The starting design is an 89-residue minibinder against LptA, a lipopolysaccharide export protein, here from Chromatiaceae.

Target sequence: MSRPLRLLALLLLFGWNPANALDDDPQQPMYIEADDVEVREAEGTSIYVGNVEVTQGSMRLHADHMTVYHREDRRPRQIIAIGTPARFRQLLEDDQGEVRAFARRMEFDTDRDELVLIDEAVLIQGEDRVASERIVYDRAREHFRAGGSGRVRITITPEEES

Starting binder sequence: DLEELARDFDAVLDDDDLSDEELRRRLEELRERFRRIMRENAGPDGTYRFRGADSSSRARAFFRLYTDLGYAIVRGIRAYREARRARAQ

In silico complex, binder last:
């Protein structure tokens, strides 16, 4: 069992694979499934309609409609998801469980690694629940900010109850 | 077809024995196949659409090829040039 890992580590240790040569390695593959797909190549846009499901590592996103704006290198730059509600989940680092989110509209910015939840937004992290018209979730830091034109509702479950 | 092409793309990426030139050639061949499939299945307005029982597996293959193969073409050429410069130092 350890021999394949040793061989892999030895190849990395030879230094002919510097970090710069691999620092642009693709993030984990993203996959999108849908009932209907429309590609507008001149605009760098793809549109997915019906039972839309996105996966990337532990991340799952479900929606009724999704628009993807692509970079010149074809990687996604922005994803706009609409559902009744759209649903998001992802495992947190360091064994901290998962975050789940719900909103009628979600906007994901791949440069900022940021998810914006819009319209009847709900975010659930562990036992805590936040509801707002707008929630911004920073995926890299696993932090969120809530606020907008409406009220923010926060429910915190004390640990001693469990 | 798209599903087969996506599998062929994965095979090229997994082949550690390809030289930089062979990798570039294989990726360009895959890109040409992908473009041909897109043209053969485009509607009158130049959009590519698909529906039906296999739509989810086709969408999955399409997204993989459109994004990752496209990126690998750009990334491969750039990485090849950068690797050659690093060795020249």

All structures and binding outcomes here are computed predictions, not measurements.

The binder lays its third helix and a short strand against the target's β-strands. From the helix, S56, A59 and R60 gather around target E33, while F62, F63 and Y66 cover a largely nonpolar surface that includes target M30, I32, V37 and V39. Binder T67 and Y71 meet the target's D73 to P76 segment. Alongside, binder T47, Y48, F50 and R51 follow target residues D36 to V39. This is the first working design, and every mutation below is in the binder.

## Mutant 1: D68L

The modelled interaction gets weaker with D68L. The original aspartate, on helix 3, has no steady contact with the target, and the leucine mutant cannot be placed with confidence, so the contacts do not explain the loss.

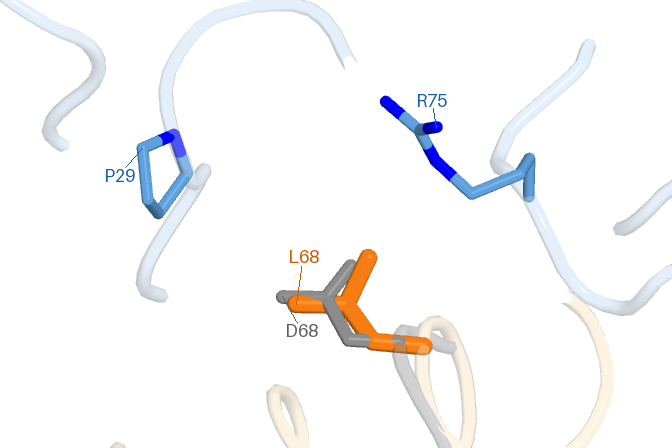
D68L laid onto the earlier pose, with the old side chain gray, the new one orange, and target P29 and R75 blue. Only one of the repeated predictions is pictured each time, with dashes for its possible hydrogen bonds; the description keeps to bonds found in a majority of the models.

## Mutant 2: Y66Q

Y66Q is strongly disfavored by the calculation. The tyrosine reaches from helix 3 to rest against target V39, H70 and R74, and with glutamine no reliable pose emerges. Glutamine can still form hydrogen bonds, but it probably cannot replace the broad packing surface of the ring.

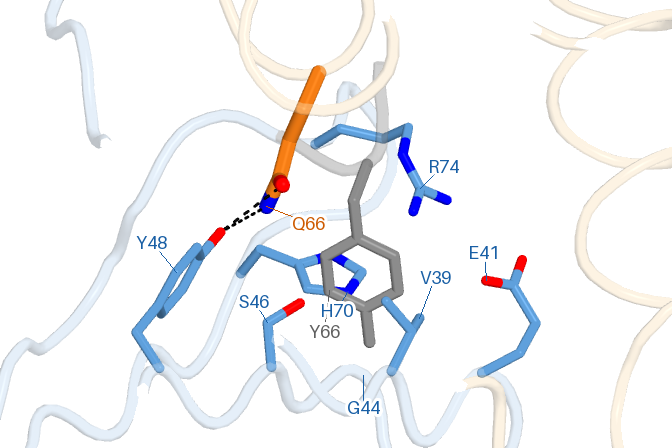
Y66Q with target V39, E41, H70 and R74.

## Mutant 3: R51K and F62I

Together, R51K and F62I leave the modelled interaction about the same, and neither is kept. In the loop, lysine still touches target D36 but lacks arginine's salt bridge. On helix 3, isoleucine reaches target V37, where phenylalanine also reached V39.

The pose shifts, and binder F50 trades packing against target V37 for a backbone hydrogen bond to it. Binder T47 picks up target R40, and binder F63 picks up target Y48. These gains may offset the losses.

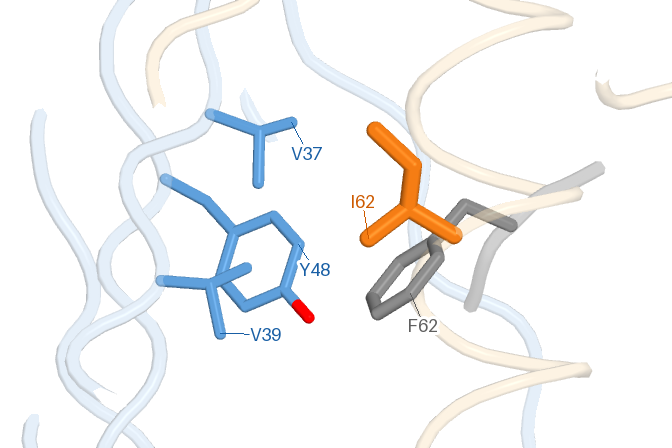
F62I beside target V37, V39 and Y48.

## Mutant 4: F63H

F63H is expected to hurt. This helix 3 phenylalanine sits among target M30, Y31, I32 and P76, and the histidine mutant has no dependable pose. Histidine keeps a flat ring but is smaller and more polar, which likely suits these greasy neighbors poorly.

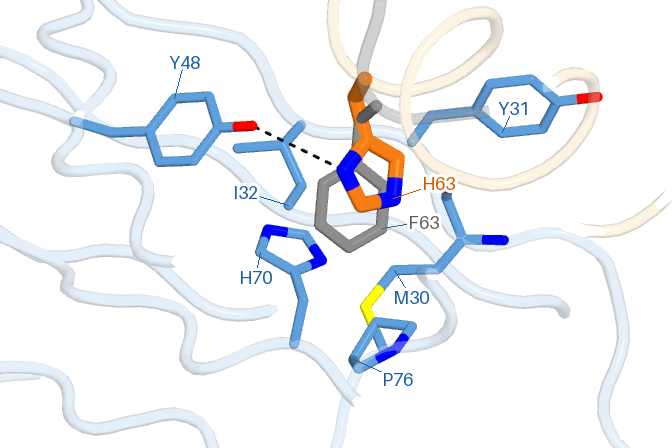
F63H among target M30, Y31, I32 and P76.

## Mutant 5: F63M

With F63M, the modelled interaction gets much weaker. Methionine is nonpolar, yet the binder no longer settles convincingly on the target. Taken with the histidine result, this suggests that the patch around target M30 and I32 prefers a side chain that is both aromatic and hydrophobic.

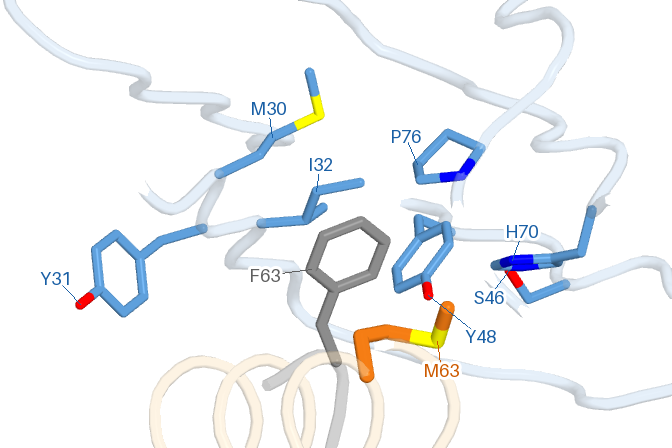
F63M laid onto the earlier pose, near target M30, Y31, I32 and P76.

## Mutant 6: R51P and Y66P

The calculation heavily disfavors R51P with Y66P. The pair removes the arginine that bridges to target D36 and the ring that lies against target V39, H70 and R74, leaving the pose uncertain. Proline lacks a backbone NH and may also distort helix 3, though the effects of the two mutations cannot be separated.

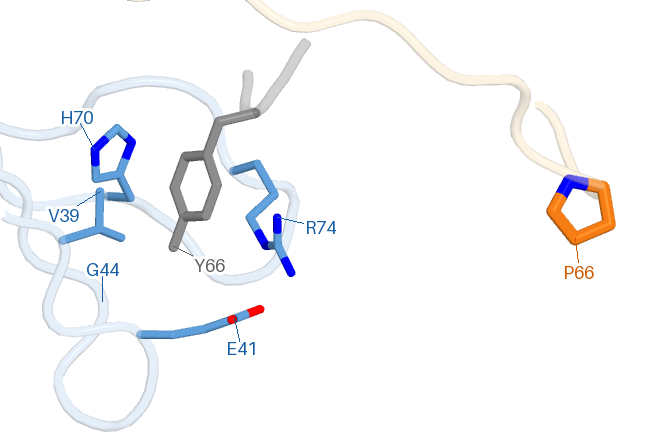
Y66P laid onto the earlier pose, near target V39, H70 and R74.

## Mutant 7: R49M and Y71Q

Combining R49M and Y71Q is expected to hurt badly. Binder R49, on the strand, only grazes target V37. Binder Y71, on helix 3, packs against target D73 and R75 and shares a backbone hydrogen bond with D73. Losing the ring looks like the bigger change, but with two mutations and no trustworthy pose, that remains a guess.

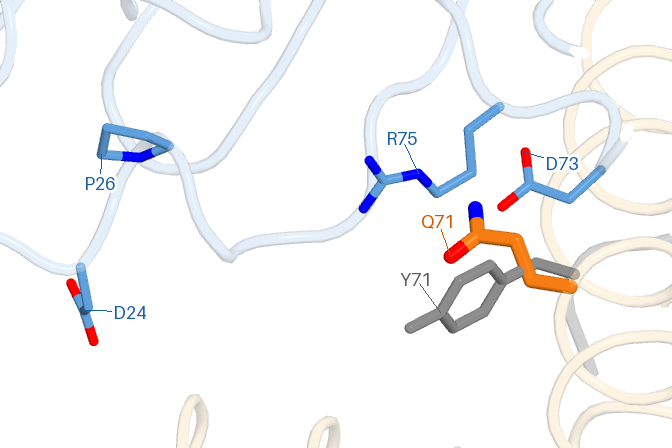
Y71Q with target D24, P26, D73 and R75.

## Mutant 8: F50W and R60Y

F50W plus R60Y makes the modelled interaction far weaker. Originally, strand residue F50 rests on target V37. R60, on helix 3, lies against target Y31, forms a salt bridge with E33 and makes a backbone hydrogen bond with I32. The mutant cannot be positioned reliably. Tyrosine gives up the charge pairing and tryptophan may crowd the strand, so either could contribute.

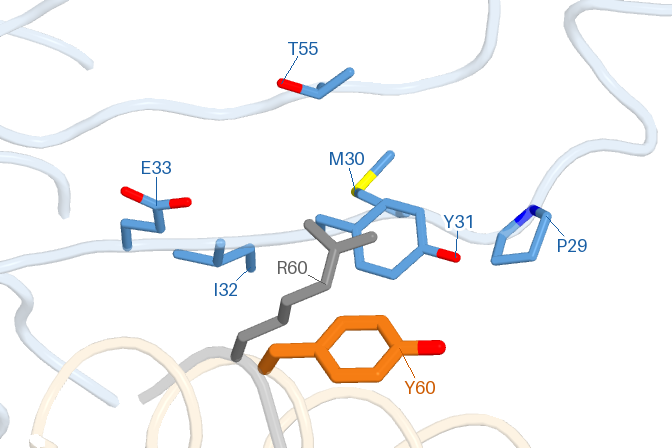
R60Y near target Y31, I32 and E33.

## Mutant 9: Y48H and T67E

Y48H with T67E is also strongly disfavored by the calculation. Binder Y48 leans on target V39 from the strand, and binder T67 on target P76 from helix 3. Both nonpolar partners are offered something more polar, a plausible cost, although there is no firm pose to check this against.

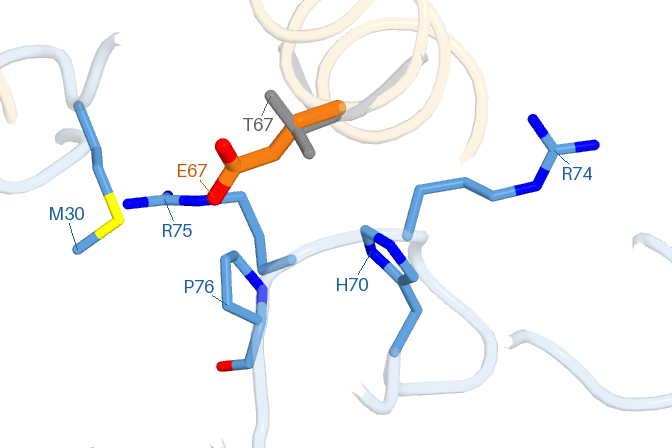
T67E laid onto the earlier pose, near target R74, R75 and P76.

## Mutant 10: Y66R

The modelled interaction gets much weaker with Y66R. The ring against target V39, H70 and R74 is gone again, and the binder's placement becomes uncertain. Like glutamine, arginine probably fails to reproduce that packing, and it would also bring positive charge toward target R74.

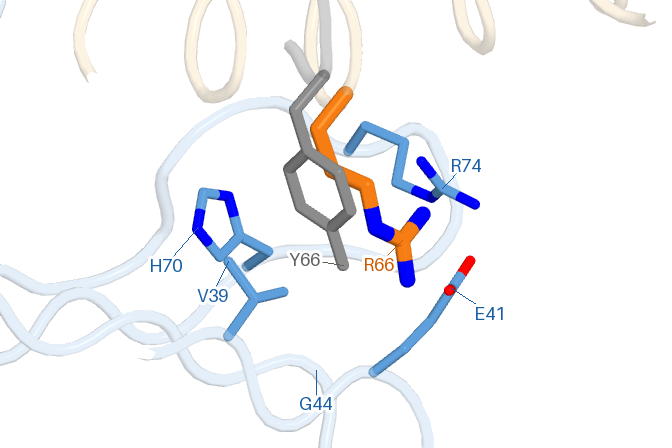
Y66R laid onto the earlier pose, near target V39, E41, H70 and R74.

## Mutant 11: Y48V

The modelled interaction gets stronger with Y48V, which is carried into the working design. Tyrosine packed against target V39, whereas valine makes a backbone-to-backbone hydrogen bond with it. As the pose shifts, binder F50 gains a similar bond with target V37, and binder A59 meets target A34. The salt bridge from binder R51 to target D36 is lost.

Valine is β-branched and well suited to strands. A likely reading is that the smaller side chain lets the binder's strand pair directly with the target's.

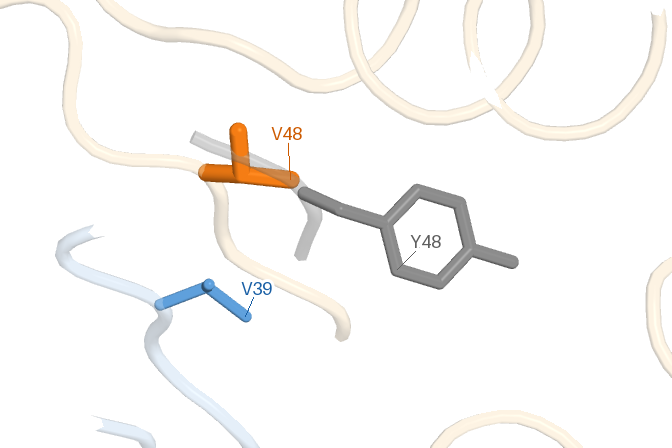
Y48V beside target V39.

## Mutant 12: T47V and S56P

T47V with S56P is favored by the calculation, and both join the working design. Just before the strand, threonine touched target E38, and valine touches both E38 and R40. On helix 3, S56 had a backbone hydrogen bond with target A34 in the shifted pose, and proline instead packs against target E33.

Valine may fit the carbon-rich stems of its charged neighbors, and proline is often comfortable near the start of a helix. Neither mutation can be credited alone.

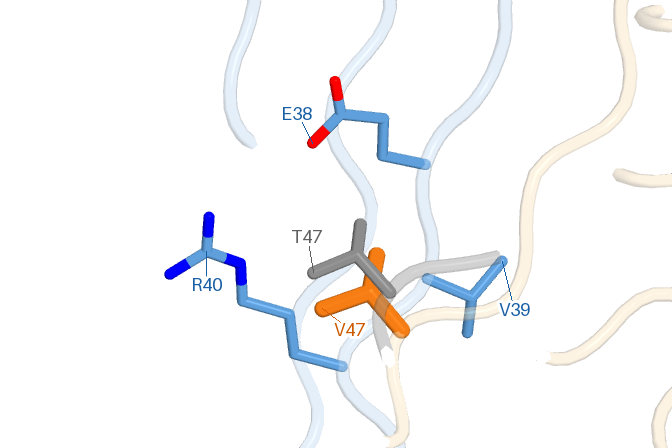
T47V beside target E38, V39 and R40.

## Mutant 13: D14E and V74D

D14E with V74D is about neutral in the calculation, so the working design stays as it is. Position 14, on helix 1, has no lasting target contact with either side chain. On helix 3, V74 touched target D73, but the aspartate does not, and binder Y71 also loses its packing there. Those contacts with target D73 appear to count for little.

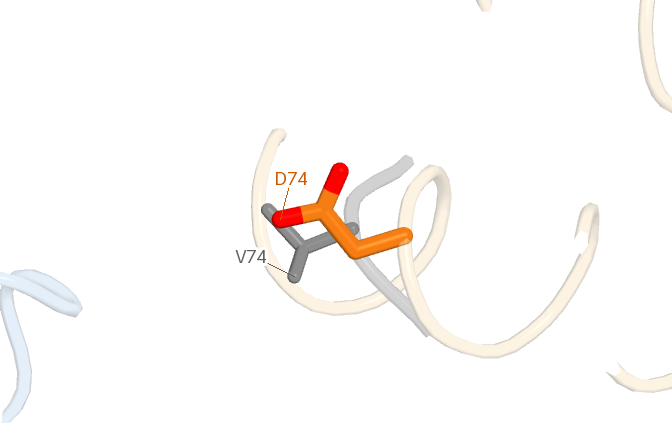
V74D with the old binder laid onto the new pose and no target residue close enough to draw.

## Mutant 14: R35D

R35D makes the modelled interaction much stronger and enters the working design. The arginine, on helix 2, had no steady partner on the target, while the aspartate forms a salt bridge with target R74. Reversing the charge plausibly turns an unfavorable approach into an attractive one.

The pose also shifts. Binder F63 reaches target V68, binder R64 reaches target Y31, and binder Y66 reaches target E41. In exchange, binder A59 leaves target A34, and binder F62 leaves target V37 and Y48. Some of the gain may come from this reseating of helix 3.

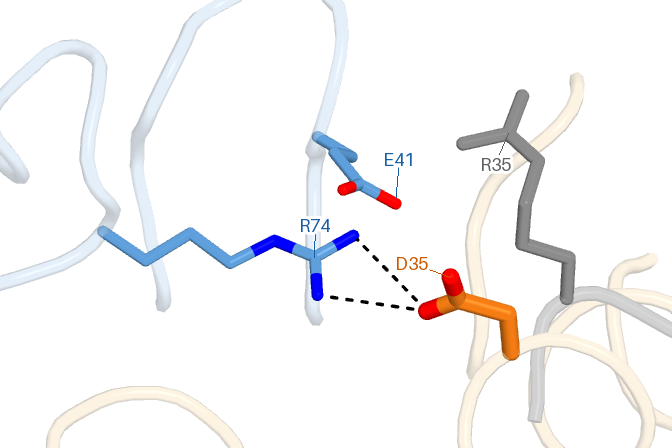
R35D with target E41 and R74.

## Mutant 15: Y66F and Y71F

Y66F with Y71F is expected to hurt a great deal. Both rings keep contacts, F66 with target H70 and R74 and F71 with target R75, but position 66 loses target E41. In the shifted pose, binder S55 loses its hydrogen bond to the backbone of target A34, and binder F63 loses target V68, while binder V74 touches target D73.

Only the hydroxyl groups are removed, so at least one seems to matter. The lost contact points toward Y66 without proving it.

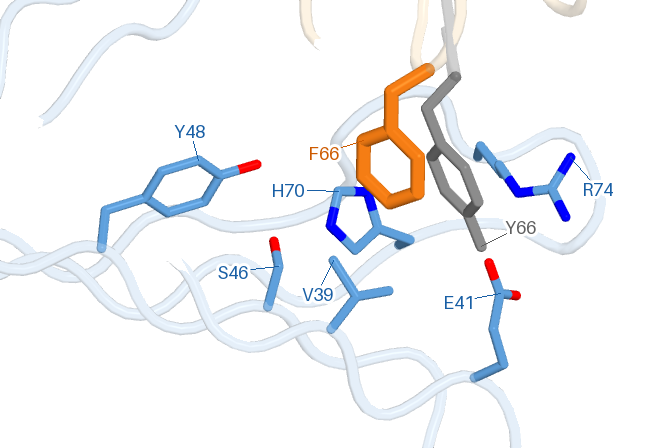
Y66F near target V39, E41, H70 and R74.

## Mutant 16: D68S

The calculation disfavors D68S. In the current working design, D68 forms a salt bridge with target R75. Serine makes no steady contact, the pose moves, and binder T67 loses its backbone hydrogen bond to the same arginine. Leucine also fared worse here, which fits a preference for negative charge, although the starting design showed no steady bridge.

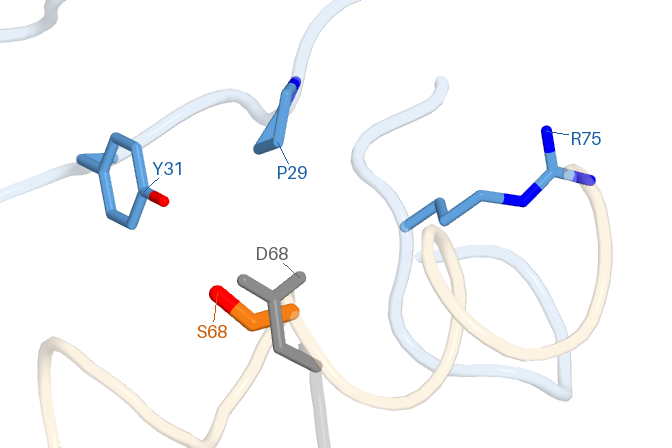
D68S with target P29, Y31 and R75.

## Mutant 17: M38V and G52T

With M38V and G52T, the modelled interaction gets far weaker. Methionine reaches from helix 2 to target V39, and the shorter valine does not. In the loop, glycine only brushed target D35, whereas threonine hydrogen-bonds to the backbone of target A34, D35 and D36. Binder A53 also engages target D35.

However, the pose shifts, the salt bridge from binder D35 to target R74 breaks, and binder S55 loses its hydrogen bonds to the target backbone. The new bonds apparently do not repay these losses, whichever mutation is responsible.

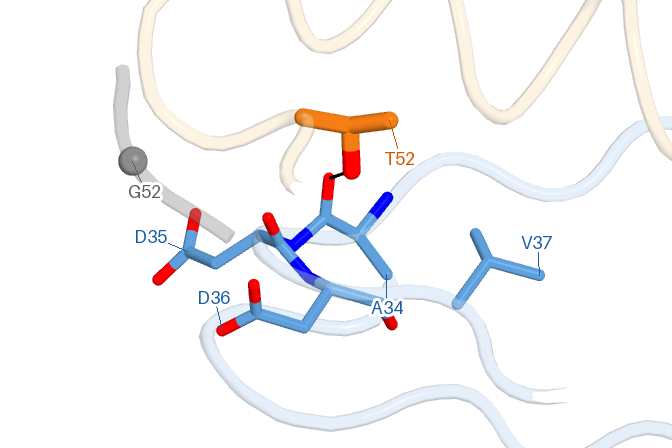
G52T with the old binder laid onto the new pose, beside target A34, D35, D36 and V37.

## Mutant 18: F63Y and Y66R

F63Y together with Y66R is strongly disfavored by the calculation. Tyrosine at 63 keeps target M30 and I32 and adds H70, but gives up Y31, V68 and P76. Arginine at 66 still touches target H70 and forms a salt bridge with E41, yet sits close to the like charge of R74. Binder T67 also loses its hydrogen bond to target R75. Y66R alone was very costly in the starting design, so the share due to F63Y is unclear.

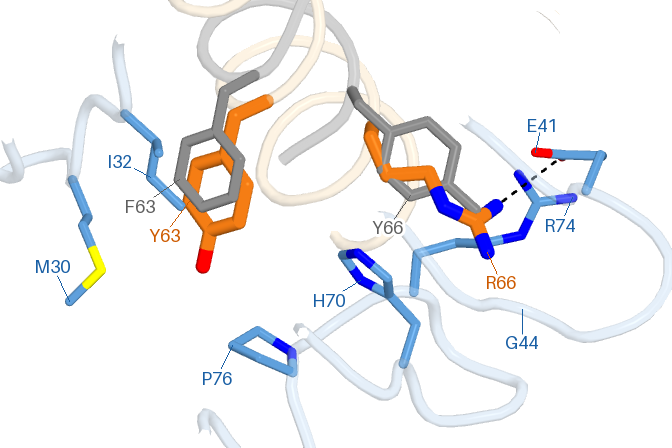
F63Y and Y66R among target M30, I32, E41, H70, R74 and P76.

## The best design and what the target wants

The best design is mutant 14, carrying R35D, T47V, Y48V and S56P. Its modelled interaction is much stronger than that of the start, and its interface is predicted with confidence.

Final binder sequence: DLEELARDFDAVLDDDDLSDEELRRRLEELRERFDRIMRENAGPDGVVRFRGADSPSRARAFFRLYTDLGYAIVRGIRAYREARRARAQ

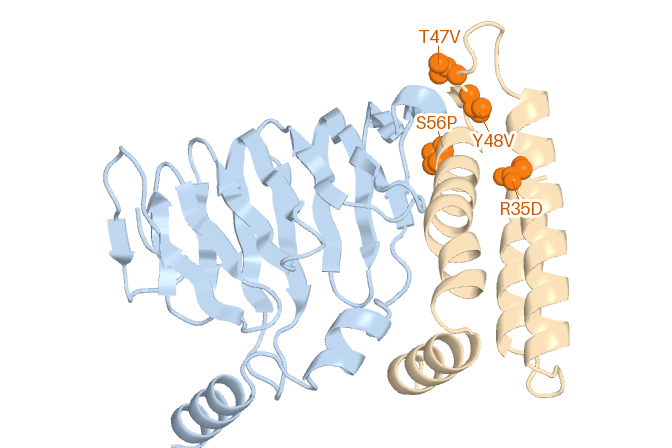
The final complex, with the target pale blue, the binder pale orange, and side chains that differ from the start as orange spheres.

The predictions favor an aromatic center on helix 3: phenylalanine at 63 against target M30, Y31, I32, V68 and P76, and tyrosine at 66 against target E41, H70 and R74. Beside it, they favor a strand that pairs with the backbone of target V37 and V39, with valine preferred over tyrosine at binder position 48. Binder V47 and P56 are favored as a pair.

Around this center, the calculation rewards complementary charge, with aspartates at binder positions 35 and 68 facing target R74 and R75. Binder R60, which bridges to target E33, seems worth keeping, as do M38, F50 and Y71, though each was changed only alongside another mutation. Binder positions 14, 51, 62 and 74 tolerated the changes in the two neutral pairs.

The predictions argue against polar or flexible replacements for binder F63, against giving up the tyrosine at 66, and against positive charge near target R74. They also warn against adding hydrogen bonds or salt bridges at the expense of the packing and charge pairs already in place.